The target is a GIY-YIG nuclease family protein from Pseudomonadota.

Target sequence: MYILKHGVKRNPERRWALPDRIFFGHGACAILAGAYLEHPPLEGFYAERILPAEDFSGNHIYVTDGVVAFDYHGYSGRDRLLEHHRKGWASRHPGWQCAIARVEFDLLDTAQLNQRKMLGPDQYLHDPVARACRFLQRVDHREAAARAFAIANGSKPAGAQSAAARLQGALR

Starting minibinder: NSAYDELLLEIIYQIRYYINQQGGAENLSDELIEFTFDVIREVRQDSDDPKLWDLAEMLEQLLEQ

All structures and binding effects described here were computed from models of the complex, not measured.

## Mutant 1: E31Y + F35Y

E31Y + F35Y left the binder predicted to bind more weakly, so the starting design remained the baseline. Both positions lay in the binder's second helix. Y31 rested on the target's A170, as the glutamate had. F35 had lain against the target's A163, R166 and L167, whereas Y35 kept L167 and traded the others for A170. The added hydroxyl may have suited this largely nonpolar patch poorly, though either change could have been responsible.

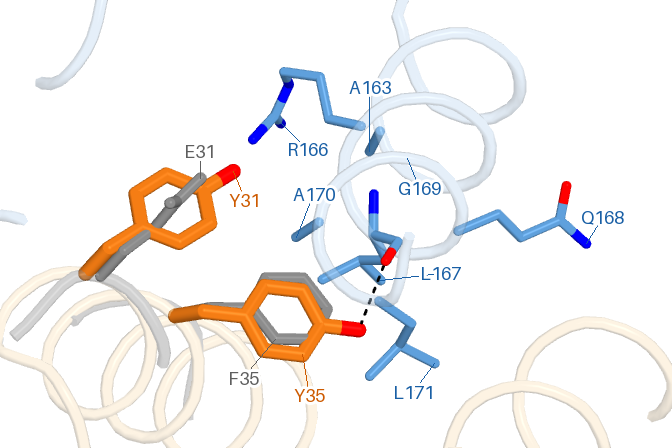
E31Y + F35Y near the target's A163, R166, L167 and A170, with old side chains in gray, new ones in orange and target residues in blue. The close-ups each come from a single predicted structure, whose polar contacts are dashed; the discussion ignores those that don't recur across predictions.

## Mutant 2: L32E

In the models, L32E appeared to boost binding, and it became the baseline. The leucine, in helix 2, had packed against the target's A170 and L171, while the glutamate found no lasting partner. Helix 1 rearranged its contacts, with the binder's Y4, L7 and I11 now meeting the target's A164, Q168 and L171, respectively. The benefit may have come from this repacking.

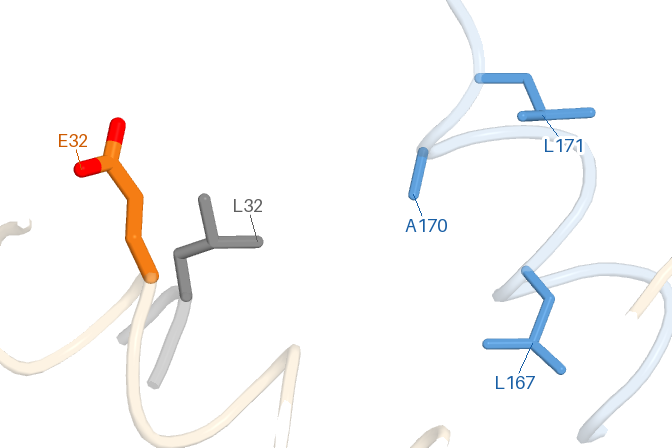
L32E beside the target's L167, A170 and L171.

## Mutant 3: L8M + D54S

Were L8M + D54S adopted, the target was expected to be held much more weakly, so the baseline stood. In helix 1, M8 settled against the target's L167, which the leucine had only grazed. In helix 3, S54 gave up the aspartate's salt bridge to the target's K87. The lost charge pair may have outweighed the extra packing, but the changes were not tested separately.

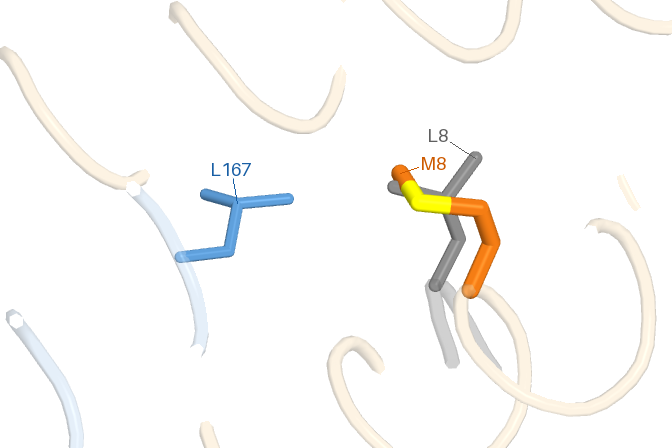
L8M beside the target's L167.

## Mutant 4: Q14M + E57D

Q14M + E57D was a large predicted setback and was dropped. Q14, in helix 1, had touched the target's L171, and E57, in helix 3, the target's M1. The mutant could not be placed on the target with confidence, a result these modest contacts did not explain.

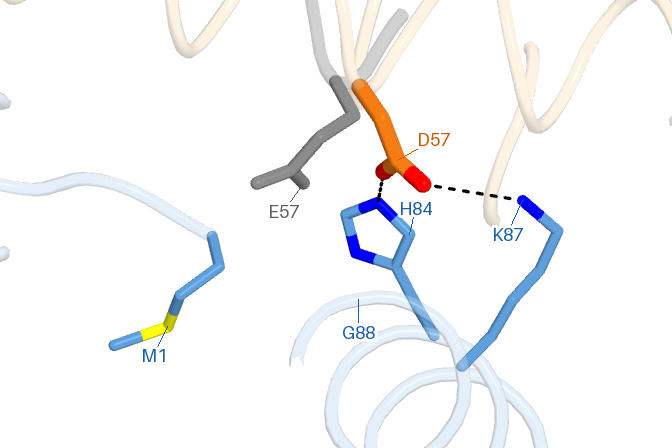
E57D with the target's M1, H84, K87 and G88.

## Mutant 5: W53S

Against the target, W53S made for a far worse binder in the prediction and was discarded. The tryptophan, in helix 3, had spread across E83, H84 and K87 of a target helix; serine merely brushed the last two. A broad ring can cover a histidine and the aliphatic stems of charged residues, and losing that cover was the likely cost.

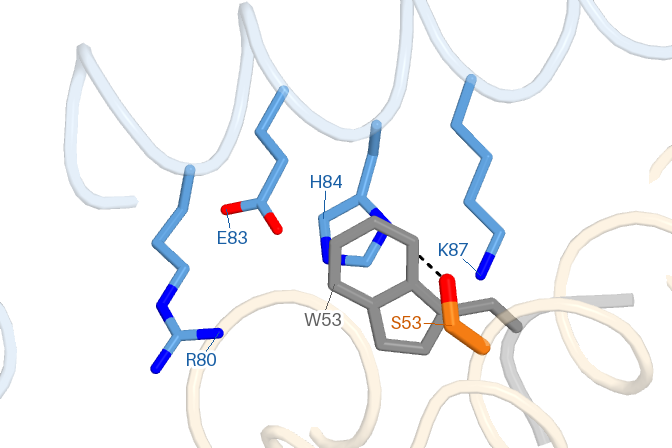
W53S facing the target's R80, E83, H84 and K87.

## Mutant 6: E34I + R41I

After E34I + R41I, the binder showed a large loss in predicted affinity relative to the baseline, which was retained. In helix 2, E34 had formed a salt bridge with the target's R21. The binder's R41, though near that same positive charge, had hydrogen-bonded to the backbone of the target's H73. Isoleucine could supply neither interaction, and no reliable binding mode emerged.

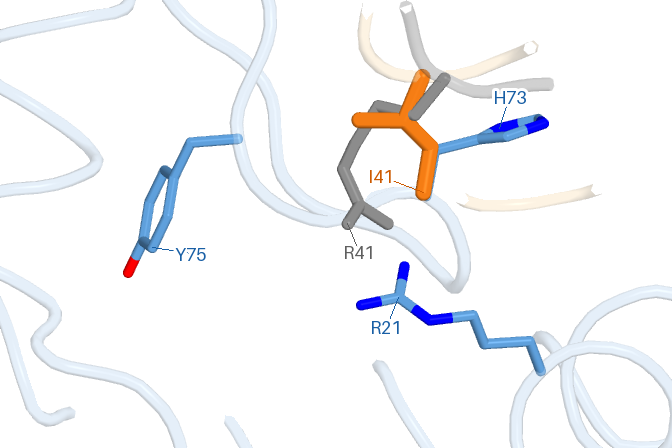
R41I near the target's R21, H73 and Y75.

## Mutant 7: E34Q

E34Q left the binder much weaker by prediction and was rejected. Glutamine preserved the size and polarity of glutamate but lacked the charge needed for a salt bridge with the target's R21. That change alone left the model without a dependable arrangement of the complex. The negative charge therefore seemed essential, and its removal might have sufficed to undo the preceding mutant.

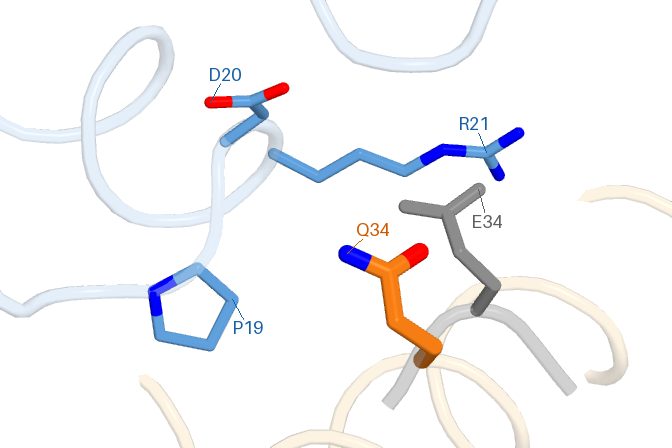
E34Q beside the target's P19, D20 and R21.

## Mutant 8: F35Y + Q45G

As modelled, F35Y + Q45G appeared to compromise binding severely, and the baseline was kept. Y35 added a hydrogen bond to the backbone of the target's L167 and packing on L171. Near the end of helix 2, G45 retained a backbone hydrogen bond to the target's R80 but lost the glutamine's bond to the Y75 backbone and its packing on S76 and I151. Glycine probably left a gap and loosened the helix, although F35Y had now featured in two losses and could have shared the blame.

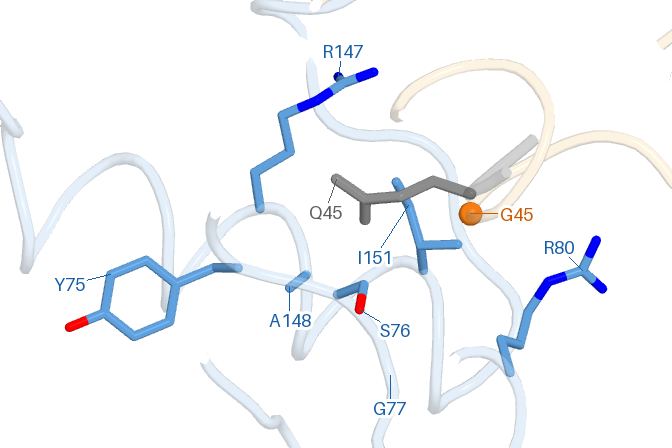
Q45G among the target's Y75, S76, R80 and I151.

## Mutant 9: L7H

With L7H adopted, the target would have been held far more weakly according to the model, so leucine stayed. L7, in helix 1, had packed on the target's A164 and Q168; histidine made only glancing contact with A164. The binder's I11 also lost the target's L171. A flat, polar ring was probably a poor substitute for an aliphatic side chain against the small alanine.

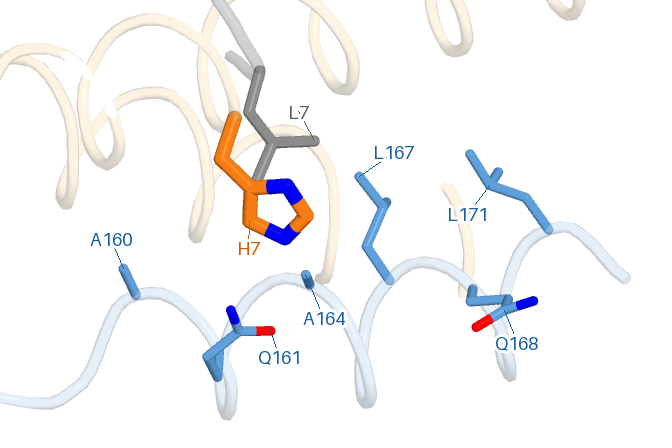
L7H near the target's A164, L167, Q168 and L171.

## Mutant 10: E57I

E57I was likely an improvement, judging by the prediction, and became the baseline. The glutamate had touched the target's M1, whereas isoleucine lay on H84, K87 and G88, adjoining the patch covered by the binder's W53. Glycine leaves a helix surface open, which plausibly suited a branched hydrophobic side chain. The binder's R44 also gained a salt bridge to the target's D71 and a hydrogen bond to H73.

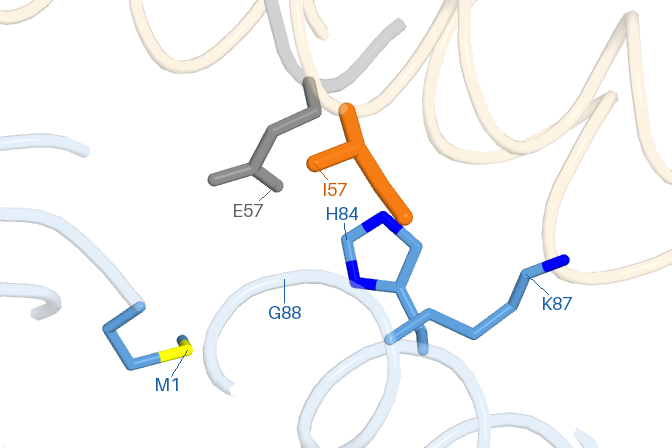
E57I with the target's M1, H84, K87 and G88.

## Mutant 11: F37W + E64Q

F37W + E64Q made for a much worse modelled binder and was not carried forward. W37, in helix 2, met the same target residues as the phenylalanine: R21, I22, Y72 and H73. However, the binder's neighbouring I33 and E34 lost their packing on the target's P19 and R21, hinting that the larger ring crowded the site. At the end of helix 3, Q64 kept the target's Y2 but lost the glutamate's packing and hydrogen bond with H26. Either change could have contributed.

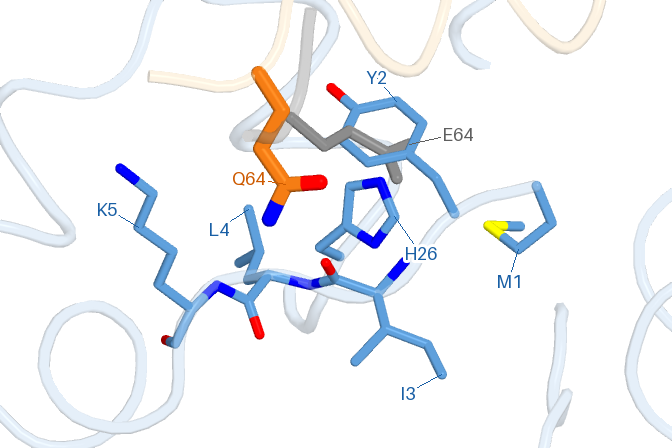
E64Q near the target's Y2 and H26.

## Mutant 12: R44I + Q45Y

After R44I + Q45Y, computed affinity fell far below that of the baseline, which stood. R44, in helix 2, had paired with the target's D71, hydrogen-bonded to H73, S76 and the G74 backbone, and packed against R80, L81 and H84. The binder's Q45 had bonded to the target's R147 and Y75 backbone. Isoleucine could not reproduce the arginine's polar network, and tyrosine may have been too bulky beside it. No credible complex was obtained.

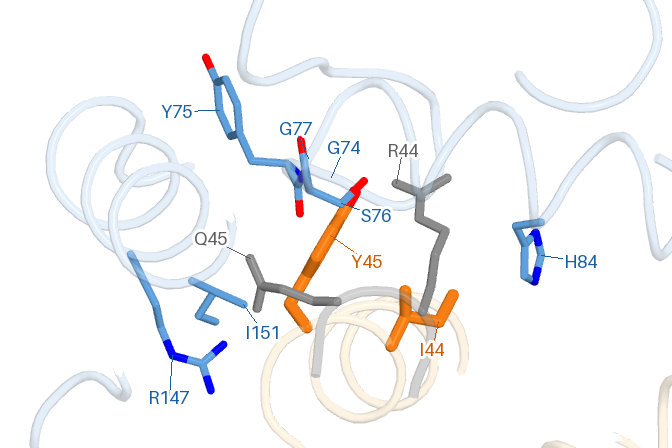
R44I + Q45Y laid onto the earlier design's pose, near the target's G74, Y75, S76, H84, R147 and I151.

## Mutant 13: R44S + E60I

R44S + E60I left a far weaker predicted binder and was set aside. Serine lacked the reach and charge of arginine, while isoleucine in helix 3 could not make the hydrogen bonds that E60 had formed with the target's Y2, Y72 and H73. The binder's position again became uncertain. Both replacements of R44 had ended this way, suggesting that it was an anchor, though neither was tested alone.

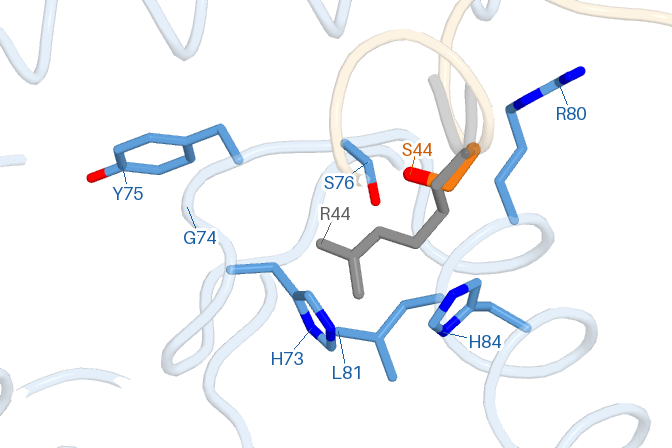
R44S laid onto the earlier design's pose, among the target's H73, G74, S76, R80, L81 and H84.

## Mutant 14: E34D + P50D

In the calculations, E34D + P50D appeared to strengthen binding, and both changes entered the baseline. D34 kept the salt bridge to the target's R21 and added one to R138, while the binder's D38 also paired with R21. Unlike isoleucine or glutamine, aspartate preserved the charge that this site seemed to need. D50, early in helix 3, only skimmed the target's K87, as the proline had. The gain could not be assigned to either change.

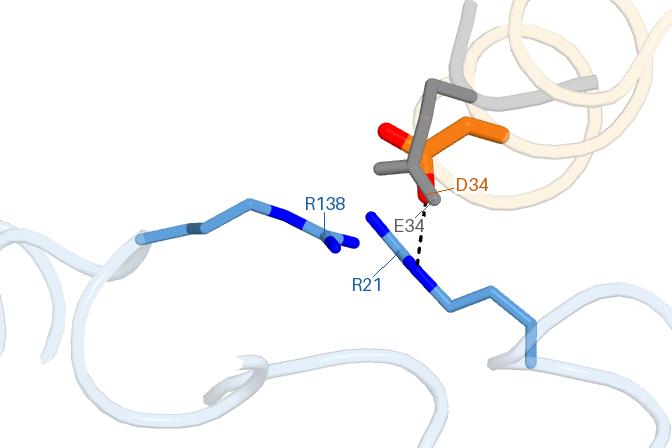
E34D with the target's R21 and R138.

## Mutant 15: I11K + Q45T

On adoption of I11K + Q45T, the target was predicted to be held more tightly, making this the new baseline. K11, in helix 1, gave up the isoleucine's packing on the target's L167 and L171, but the binder's Y18 and E32 now reached L171. T45 lost the target's A148 and I151, kept S76 and R80, and hydrogen-bonded to the Y75 backbone. A compact polar side chain may have fitted where glycine offered too little and tyrosine too much, though each was tested with a second change.

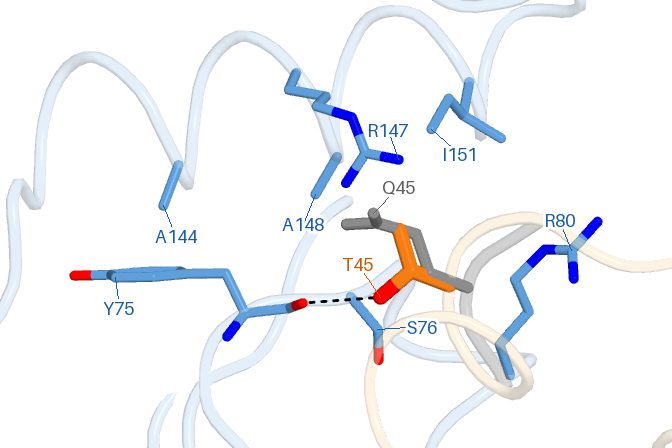
Q45T among the target's Y75, S76, R80, A148 and I151.

## Mutant 16: Y17K + Q61E

Y17K + Q61E was likely a major setback, by the model's estimate, and was declined. Position 17, in helix 1, made no persistent target contact with either residue. In helix 3, Q61 had hydrogen-bonded to the target's S91 and G88 backbone; E61 exchanged these bonds for a salt bridge with R92. Glutamate cannot donate a hydrogen bond to a backbone carbonyl, which may have mattered. The binder's Y18 and E32 also lost the target's L171, so an indirect effect of Y17K remained possible.

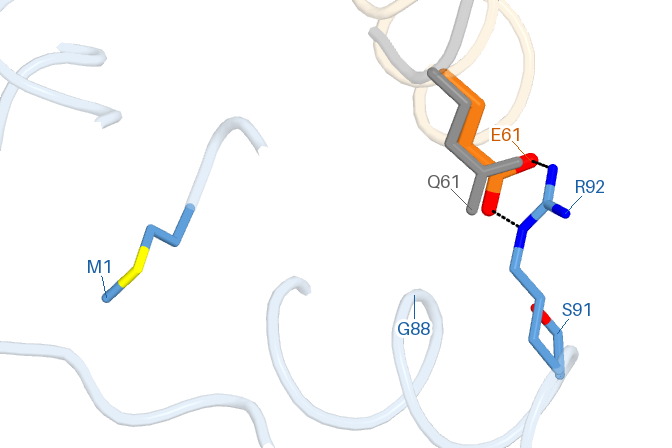
Q61E near the target's G88, S91 and R92.

## Mutant 17: E64V

Against the target, E64V made for an essentially unchanged binder in the prediction, and the baseline stayed. The glutamate had packed on the target's Y2 and formed a salt bridge with R92, whereas valine rested on I22 and H26. Nonpolar packing apparently compensated for the charge pair near the binder's tip.

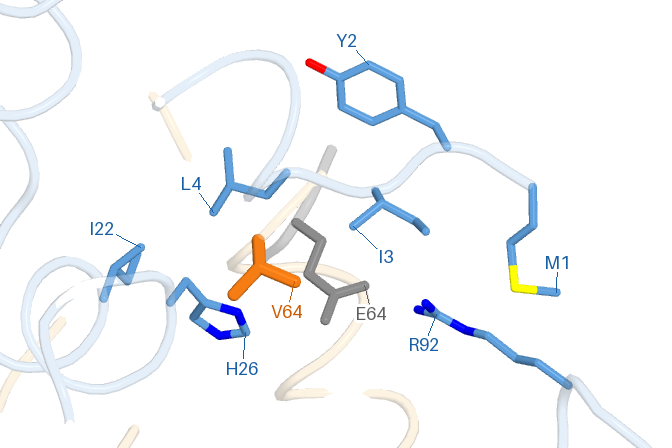
E64V with the target's Y2, I22, H26 and R92.

## The resulting design and the target's preferences

The best design carried I11K + L32E + E34D + Q45T + P50D + E57I. It was predicted to bind far better than the starting design, with a confidently modelled interface.

Final sequence: NSAYDELLLEKIYQIRYYINQQGGAENLSDEEIDFTFDVIREVRTDSDDDKLWDLAIMLEQLLEQ

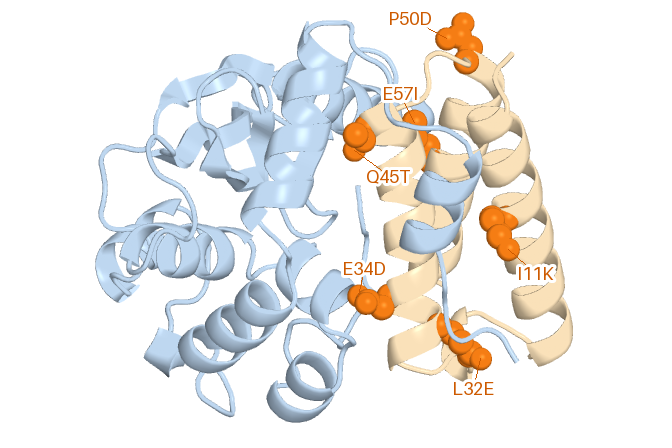
The final complex, with the target in pale blue, the binder in pale orange and the side chains that differ from the start as orange spheres.

The predictions favored a second helix that matched the target's charges and polar groups. That meant an acid at binder position 34 facing the target's R21, arginine at 44 reaching the target's D71, H73 and S76, and a modest polar residue such as threonine at 45. Phenylalanine was retained at binder positions 35 and 37, against the target's L167 and its I22, Y72 and H73, respectively.

On helix 3, the models favored a large aromatic at 53 and a branched hydrophobic residue at 57, together covering the target's helix from R80 to K87. Less certainly, they favored the hydrogen bonds of the binder's E60 and Q61, while position 64 accepted glutamate or valine. Helix 1 did better with leucine at 7, against the target's A164, yet charged residues were accommodated at binder positions 11 and 32.

The clearest things to avoid, each a large predicted loss on its own, were neutralizing position 34, shrinking W53 and placing histidine at 7. Replacing R44, enlarging F35 or F37, and putting glycine or tyrosine at 45 also looked unfavorable, but only on the evidence of paired changes.